The binder covers a patch where a helix of the target, with exposed leucines, lies beside the edge of a β-strand. The target is the small subunit of acetolactate synthase 2 from Alkalimarinus, and the binder is a 69-residue minibinder. Every structure and binding effect described here is computed, and none is measured.

Target sequence: MSQMNKTQTTIQCNVENTPAILERLLRTIRVRGFALENLAMKTNDQNLDIELNVCGERNITMLVNQLNKLVDVNHIYLADDAANERMSA

Starting binder: DSEEEEKSFKKLIYILIIILKALLGFPNIKNLNIKLRDENGNEIEVKISADAEEEIEKAIKYAKKYLKQ

The two are predicted to dock like this:
């Protein structure tokens, strides 16, 4: 069902704690055509740990590749939702 | 250390404003949950539903007012 239309994906990333990085992340998500459904963030002096739930019909790997190109991004990976999809399929 | 906690909370508010301003560029925000947390246990949660543009603008206004206190 969900694989025919829109896919919800959880992206987890660690980024430098700078004002511009959040704007760039969100702009990249928007320009690539994804909707944002959830943003959770934990901050410290140096870094932001961000969890994003995005939804879209486009290739999520393309979005992750674009996010990885941002200057202040340290790590990005997809959270493991594969178990949930297999159970629901 | 309440002074450190207040500074940390104001940083979260500032971050929230950055996020909210960036969200104004999105064409169709219908349901969005934002949760921000710092090391001092401060937490901000904002839920945006229908009419997201108005809700976002109100949230920005409120957050800016808090920073001026």
């Amino acid at each position: 069902m969900s694989q025919m239309n829109k896919t919800q994906t959880t992206i987890q990333c660690n980024v430098e704690n700078t004002p511009a990085i959040l704007e760039r992340l969100l702009r990249t998500i928007r320009v690539r055509g994804f909707a944002l459904e959830n943003l959770a963030m934990k901050t410290n002096d140096q870094n932001l740990d961000i969890e994003l739930n995005v939804c879209g019909e486009r290739n999520i790997t393309m979005l992750v590749n674009q996010l990885n190109k941002l200057v202040d991004v340290n790590h990005i990976y997809l959270a493991d939702d594969a178990a949930n999809e297999r159970m629901s399929a | 250390d309440s002074e450190e906690e207040e500074k940390s909370f104001k940083k979260l508010i500032y971050i929230l404003i950055i996020i909210l301003k960036a969200l104004l560029g999105f064409p169709n925000i219908k349901n969005l949950n934002i949760k921000l947390r710092d090391e001092n246990g401060n937490e901000i949660e904002v839920k945006i539903s229908a009419d997201a543009e108005e809700e976002i603008e109100k949230a920005i206004k409120y957050a800016k007012k808090y920073l001026k206190q």

At the start, the binder's first helix and the following loop rest against target P19, L22, L26, I29 and R30. Its first strand pairs with the target's, through backbone hydrogen bonds to E37, L39, M41 and T43.

## Variant 1: E39Q

Is predicted binding lower or higher after E39Q, in a binder loop?

Result: Neither; it is essentially the same. Glutamine keeps the glutamate's contact with target N44 and removes a negative charge near target D45. That repulsion seems to cost little, perhaps because water screens it. The starting design stays.

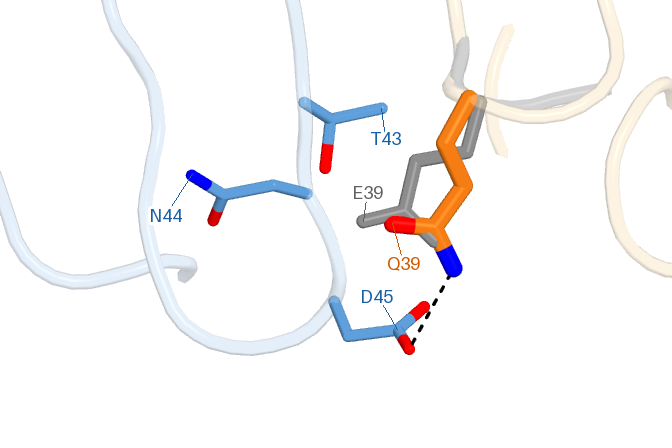
E39Q near target T43, N44 and D45, with the old side chain gray, the new one orange and target residues blue. In every panel, a dashed line is a polar contact in that particular model; the text follows the consensus of the predictions, so the two can differ.

## Variant 2: F26L, L32N, N33Q

If F26L, L32N and N33Q were the only differences from the best design so far, would predicted binding remain the same?

Result: No, it would decrease sharply. In the loop, the binder's F26 lies against target L26, I29 and R30, whereas leucine reaches only R30. On the strand, asparagine at 32 trades packing against target L36, E37 and N38 for a hydrogen bond to the L36 backbone. Glutamine at 33 keeps the strand pairing and adds a backbone hydrogen bond to target N38. Lost packing may outweigh the new bonds, but no single replacement can be blamed. All are discarded.

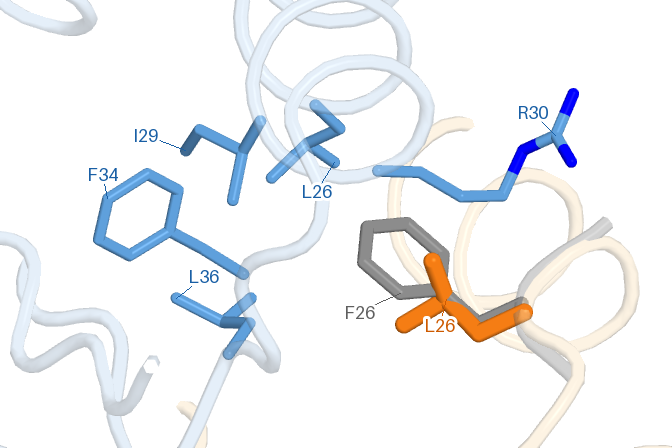
F26L beside target L26, I29, R30, F34 and L36.

## Variant 3: L32Y

True or false: with L32Y, the binder is no longer predicted to bind as well as the best design so far.

Result: True, it is expected to bind less well. Tyrosine keeps contact with target L36 but loses E37 and N38, although the binder's F26 gains target A35. The large, rigid ring may fit poorly beside the paired strands. Leucine stays.

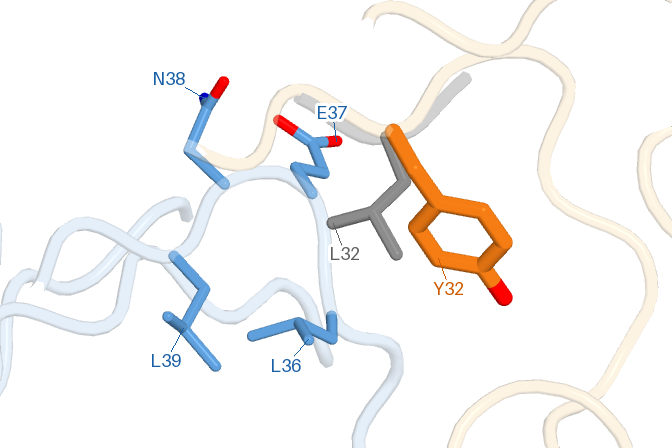
L32Y beside target L36, E37, N38 and L39.

## Variant 4: N31D

Describe the change in predicted affinity resulting from N31D.

Result: Predicted affinity holds steady. This loop asparagine only grazes target L36 and E37, and aspartate grazes just E37. The added negative charge is probably too peripheral to matter, and it is not kept.

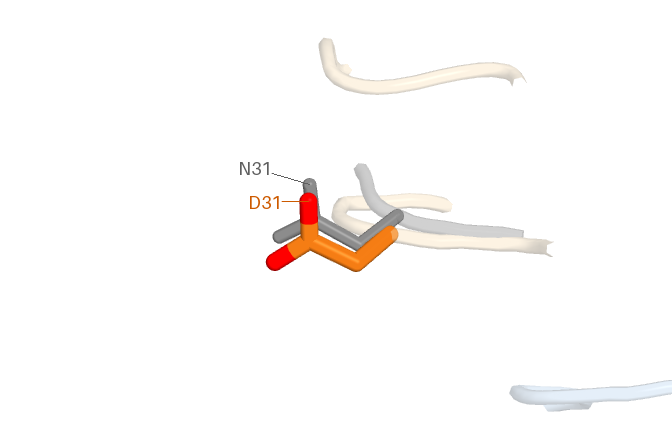
N31D, with no target residue close enough to be drawn.

## Variant 5: D38N

If the D38N variant were made, would it lose grip on the target?

Result: No, its modelled grip stays the same. Either side chain at this strand position only brushes target T43. Elsewhere, the binder's A22 gains contact with target E23, to no evident benefit. Aspartate stays.

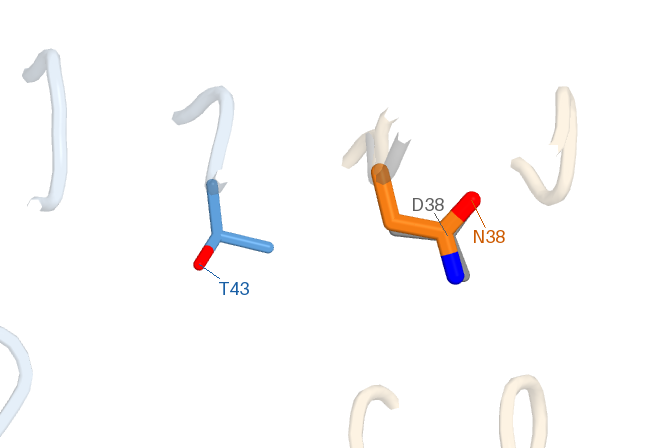
D38N near target T43.

## Variant 6: F26N

Is predicted binding lower or higher after F26N?

Result: Neither; it is about the same. Asparagine keeps target R30 but loses the ring's hydrophobic contacts with L26 and I29. The binder's N28 gains target A35, which may compensate. Leucine gives up the same contacts in variant 2, so their loss alone is unlikely to explain that drop. Phenylalanine stays.

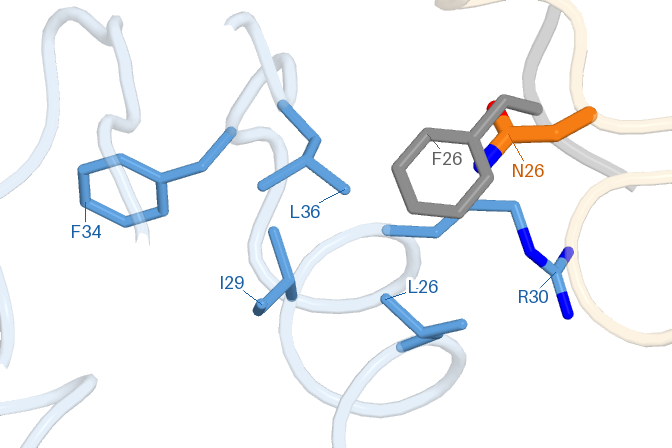
F26N beside target L26, I29, R30, F34 and L36.

## Variant 7: R37I

If R37I were the only difference from the best design so far, would computed binding remain the same?

Result: Yes, it would. This strand position bonds to target M41 and T43 through its backbone, and isoleucine does so just as arginine does. The side chain appears secondary, and the replacement is not kept.

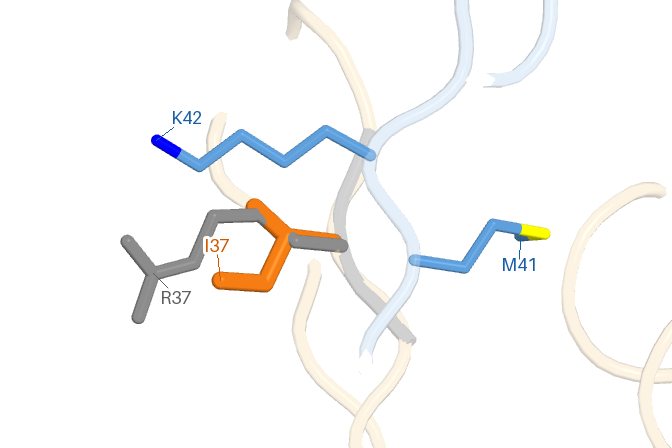
R37I beside target M41 and K42.

## Variant 8: A22G

True or false: with A22G, in the binder's first helix, predicted binding falls below that of the best design so far.

Result: False; it is predicted to bind just as well. Alanine's methyl group sits against target L26, which glycine hardly reaches. This small contact seems dispensable, perhaps because the binder's I19 and F26 also cover that leucine. Alanine stays.

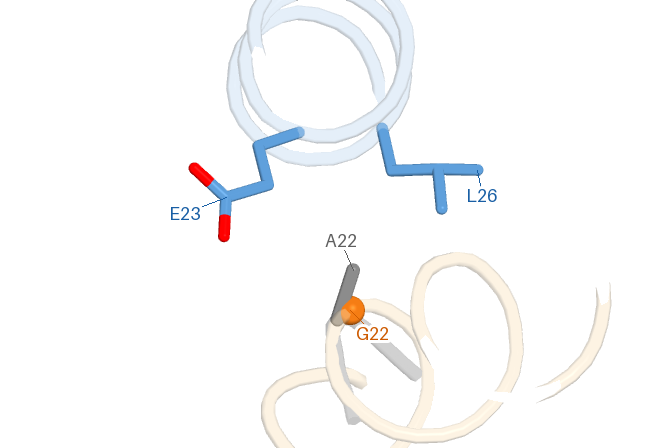
A22G beside target E23 and L26.

## Variant 9: L32I

How does predicted affinity change with L32I?

Result: It holds steady. Isoleucine makes only glancing contact with target L36 and E37, in place of leucine's packing on these and N38. Since that loss is tolerated, tyrosine's penalty more likely comes from its bulk or shape than from missing contacts. Leucine stays.

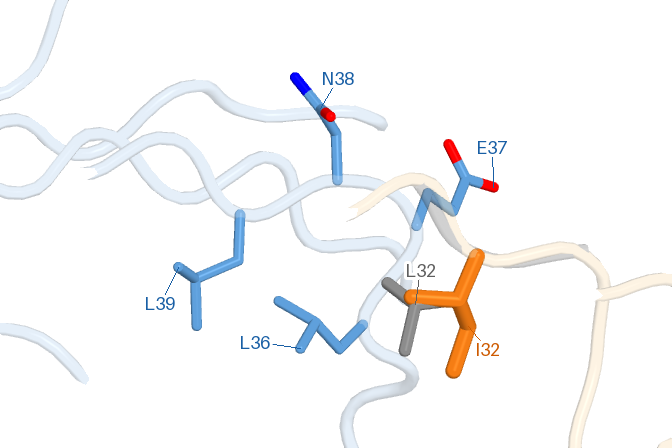
L32I beside target L36, E37, N38 and L39.

## Variant 10: F26L, N31E, L36I

Would a variant with F26L, N31E and L36I lose grip on the target?

Result: Yes, its predicted grip loosens. Leucine at 26 again keeps only target R30. Glutamate at 31 remains at the fringe of target L36 and E37, and isoleucine at 36 still lies against target M41. Elsewhere, the binder's I19 loses target L22. Thinner hydrophobic cover over the target helix is a plausible cause, though no replacement is isolated. None is kept.

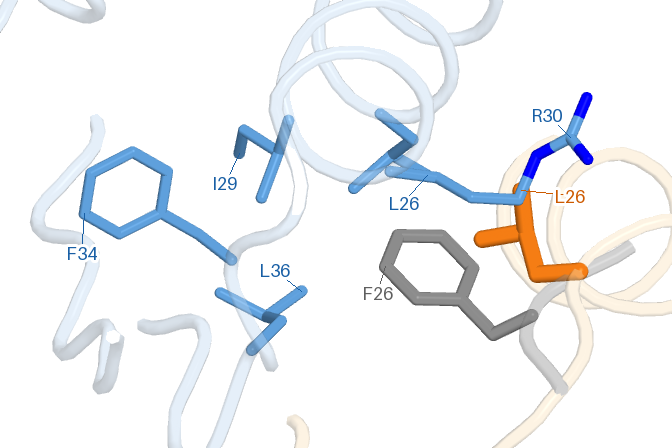
F26L, one of this variant's replacements, beside target L26, I29, R30, F34 and L36.

## Variant 11: Y14T, L23I, L36M

Is predicted binding lower or higher after Y14T, L23I and L36M together?

Result: Neither; it is essentially unchanged. In the binder's helix, threonine at 14 loses tyrosine's faint contact with target P19, while isoleucine at 23 settles more firmly against target L36. On the strand, methionine at 36 preserves the hydrophobic contact with target M41. These changes may be minor or may cancel, and the starting design stays.

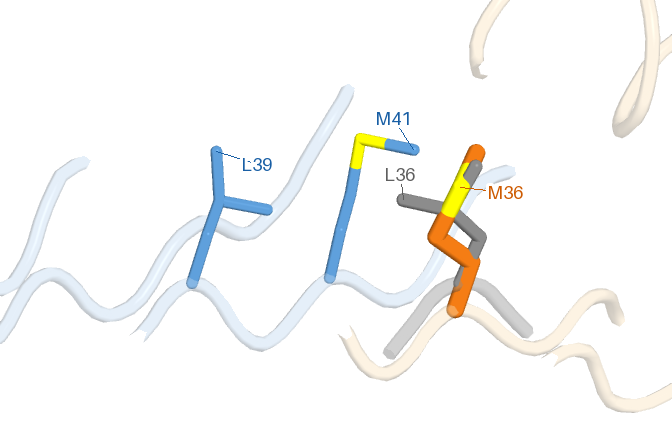
L36M beside target L39 and M41.

## Variant 12: N31H

If N31H were the only difference from the best design so far, would predicted binding remain the same?

Result: Yes, it would. Histidine, like asparagine, only skims target L36 and E37. As with aspartate, this loop position appears to contribute little, and asparagine stays.

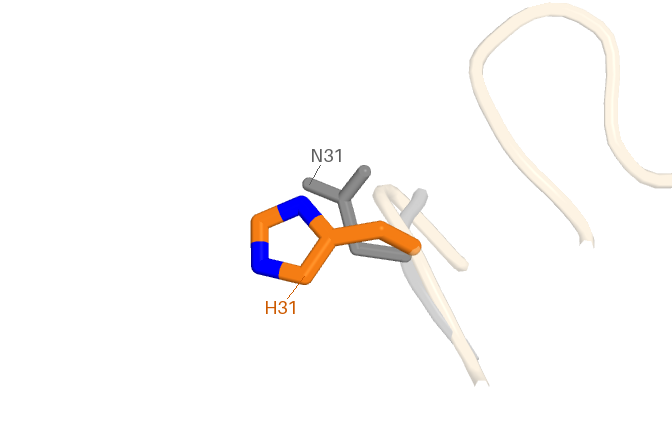
N31H, with no target residue near enough to be shown.

## Variant 13: G25K, L32T, K35R

True or false: with G25K, L32T and K35R, the binder is no longer predicted to bind as well as the best design so far.

Result: False; it is now predicted to bind better. At the end of the binder's helix, lysine at 25 lies against target R30, which glycine scarcely reaches, despite their like charges. Threonine at 32 hydrogen-bonds to the backbone of target L36 while packing against L36 and E37. Arginine at 35 keeps the backbone bonds to target L39 and M41. The binder's L23 also gains target L36, and its K30 gains target A35.

Threonine suits strands, and here it combines a hydrogen bond with packing, whereas asparagine in variant 2 offers only the bond. That may help, but the credit belongs to the set. All three are carried forward in the new best design so far.

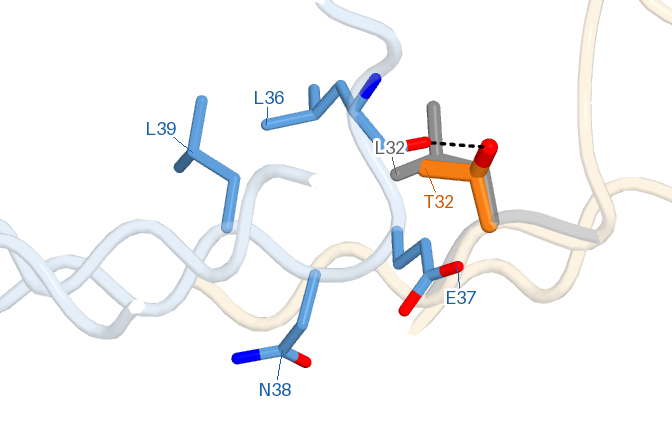
L32T beside target L36, E37, N38 and L39.

## Variant 14: R37V

Describe the change in predicted affinity resulting from R37V.

Result: Predicted affinity stays level. Valine preserves the backbone bonds to target M41 and T43, as isoleucine does, again suggesting that the main chain does the work here. Arginine stays.

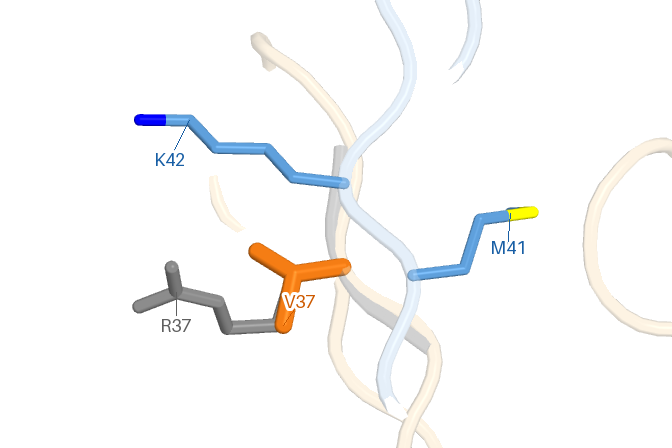
R37V beside target M41 and K42.

## Variant 15: I15K

If I15K were made in the binder's first helix, would the design lose grip on the target?

Result: No, its predicted grip would tighten. In the best design so far, isoleucine packs against target M41. Lysine keeps that contact, reaches L22 and L48, and hydrogen-bonds to N17. Its long carbon chain probably serves as a hydrophobic side chain while its amino group finds a polar partner. Elsewhere, the binder's K30 gains target E37 and its Y14 loses target P19. I15K is carried forward.

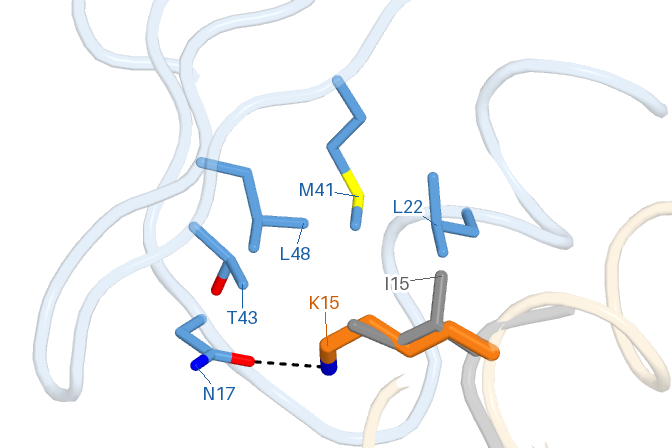
I15K among target N17, L22, M41, T43 and L48.

## Variant 16: D38N

Is predicted binding lower or higher after D38N, now made in the design carrying K15, K25, T32 and R35?

Result: Lower. Position 38 still only brushes target T43, so its own contacts do not explain the drop. Farther away, the binder's F26 and K30 both lose target A35, although K30 also moves away from the like charge of target K6. The same replacement is neutral in variant 5, so its effect seems to depend on the surrounding design. Aspartate stays.

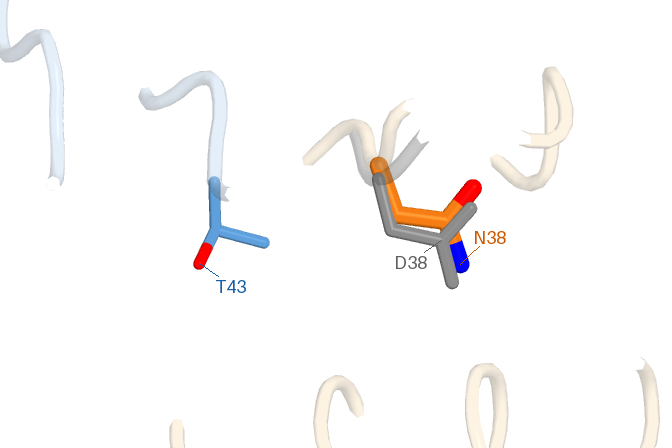
D38N near target T43, in the updated design.

## What this target wants

The best design overall is variant 15, with I15K, G25K, L32T and K35R. It has a confidently modelled interface and is predicted to bind far better than the start.

Final binder: DSEEEEKSFKKLIYKLIIILKALLKFPNIKNTNIRLRDENGNEIEVKISADAEEEIEKAIKYAKKYLKQ

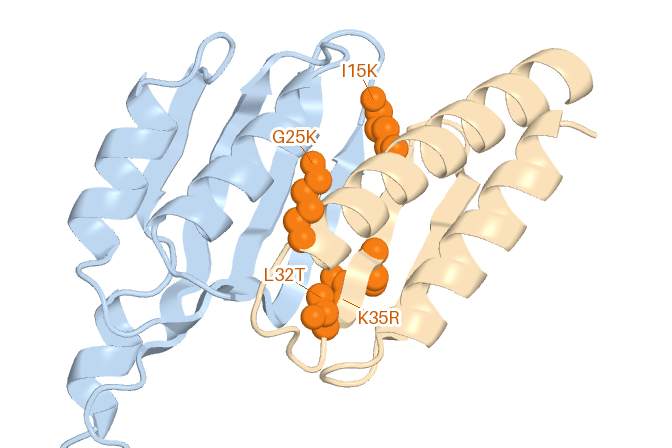
The final complex, with the target pale blue, the binder pale orange and side chains that differ from the start as orange spheres.

The predictions favor a binder strand whose positions 33, 35 and 37 pair with the backbone of target E37, L39, M41 and T43, with a hydrophobic side chain at 36 against target M41. Alongside it, the binder's I19, A22 and F26 cover the target helix around L22 and L26, though positions 22 and 26 each tolerate a smaller residue.

At binder position 15, they favor lysine, long enough to pack against target L22, M41 and L48 and bond to N17. At 32, they favor compact threonine, supported only in combination with K25 and R35. The side chains at binder positions 31, 37 and 39 appear forgiving. The predictions argue against tyrosine at 32, against asparagine at 38 in the final design, and against both combinations containing F26L.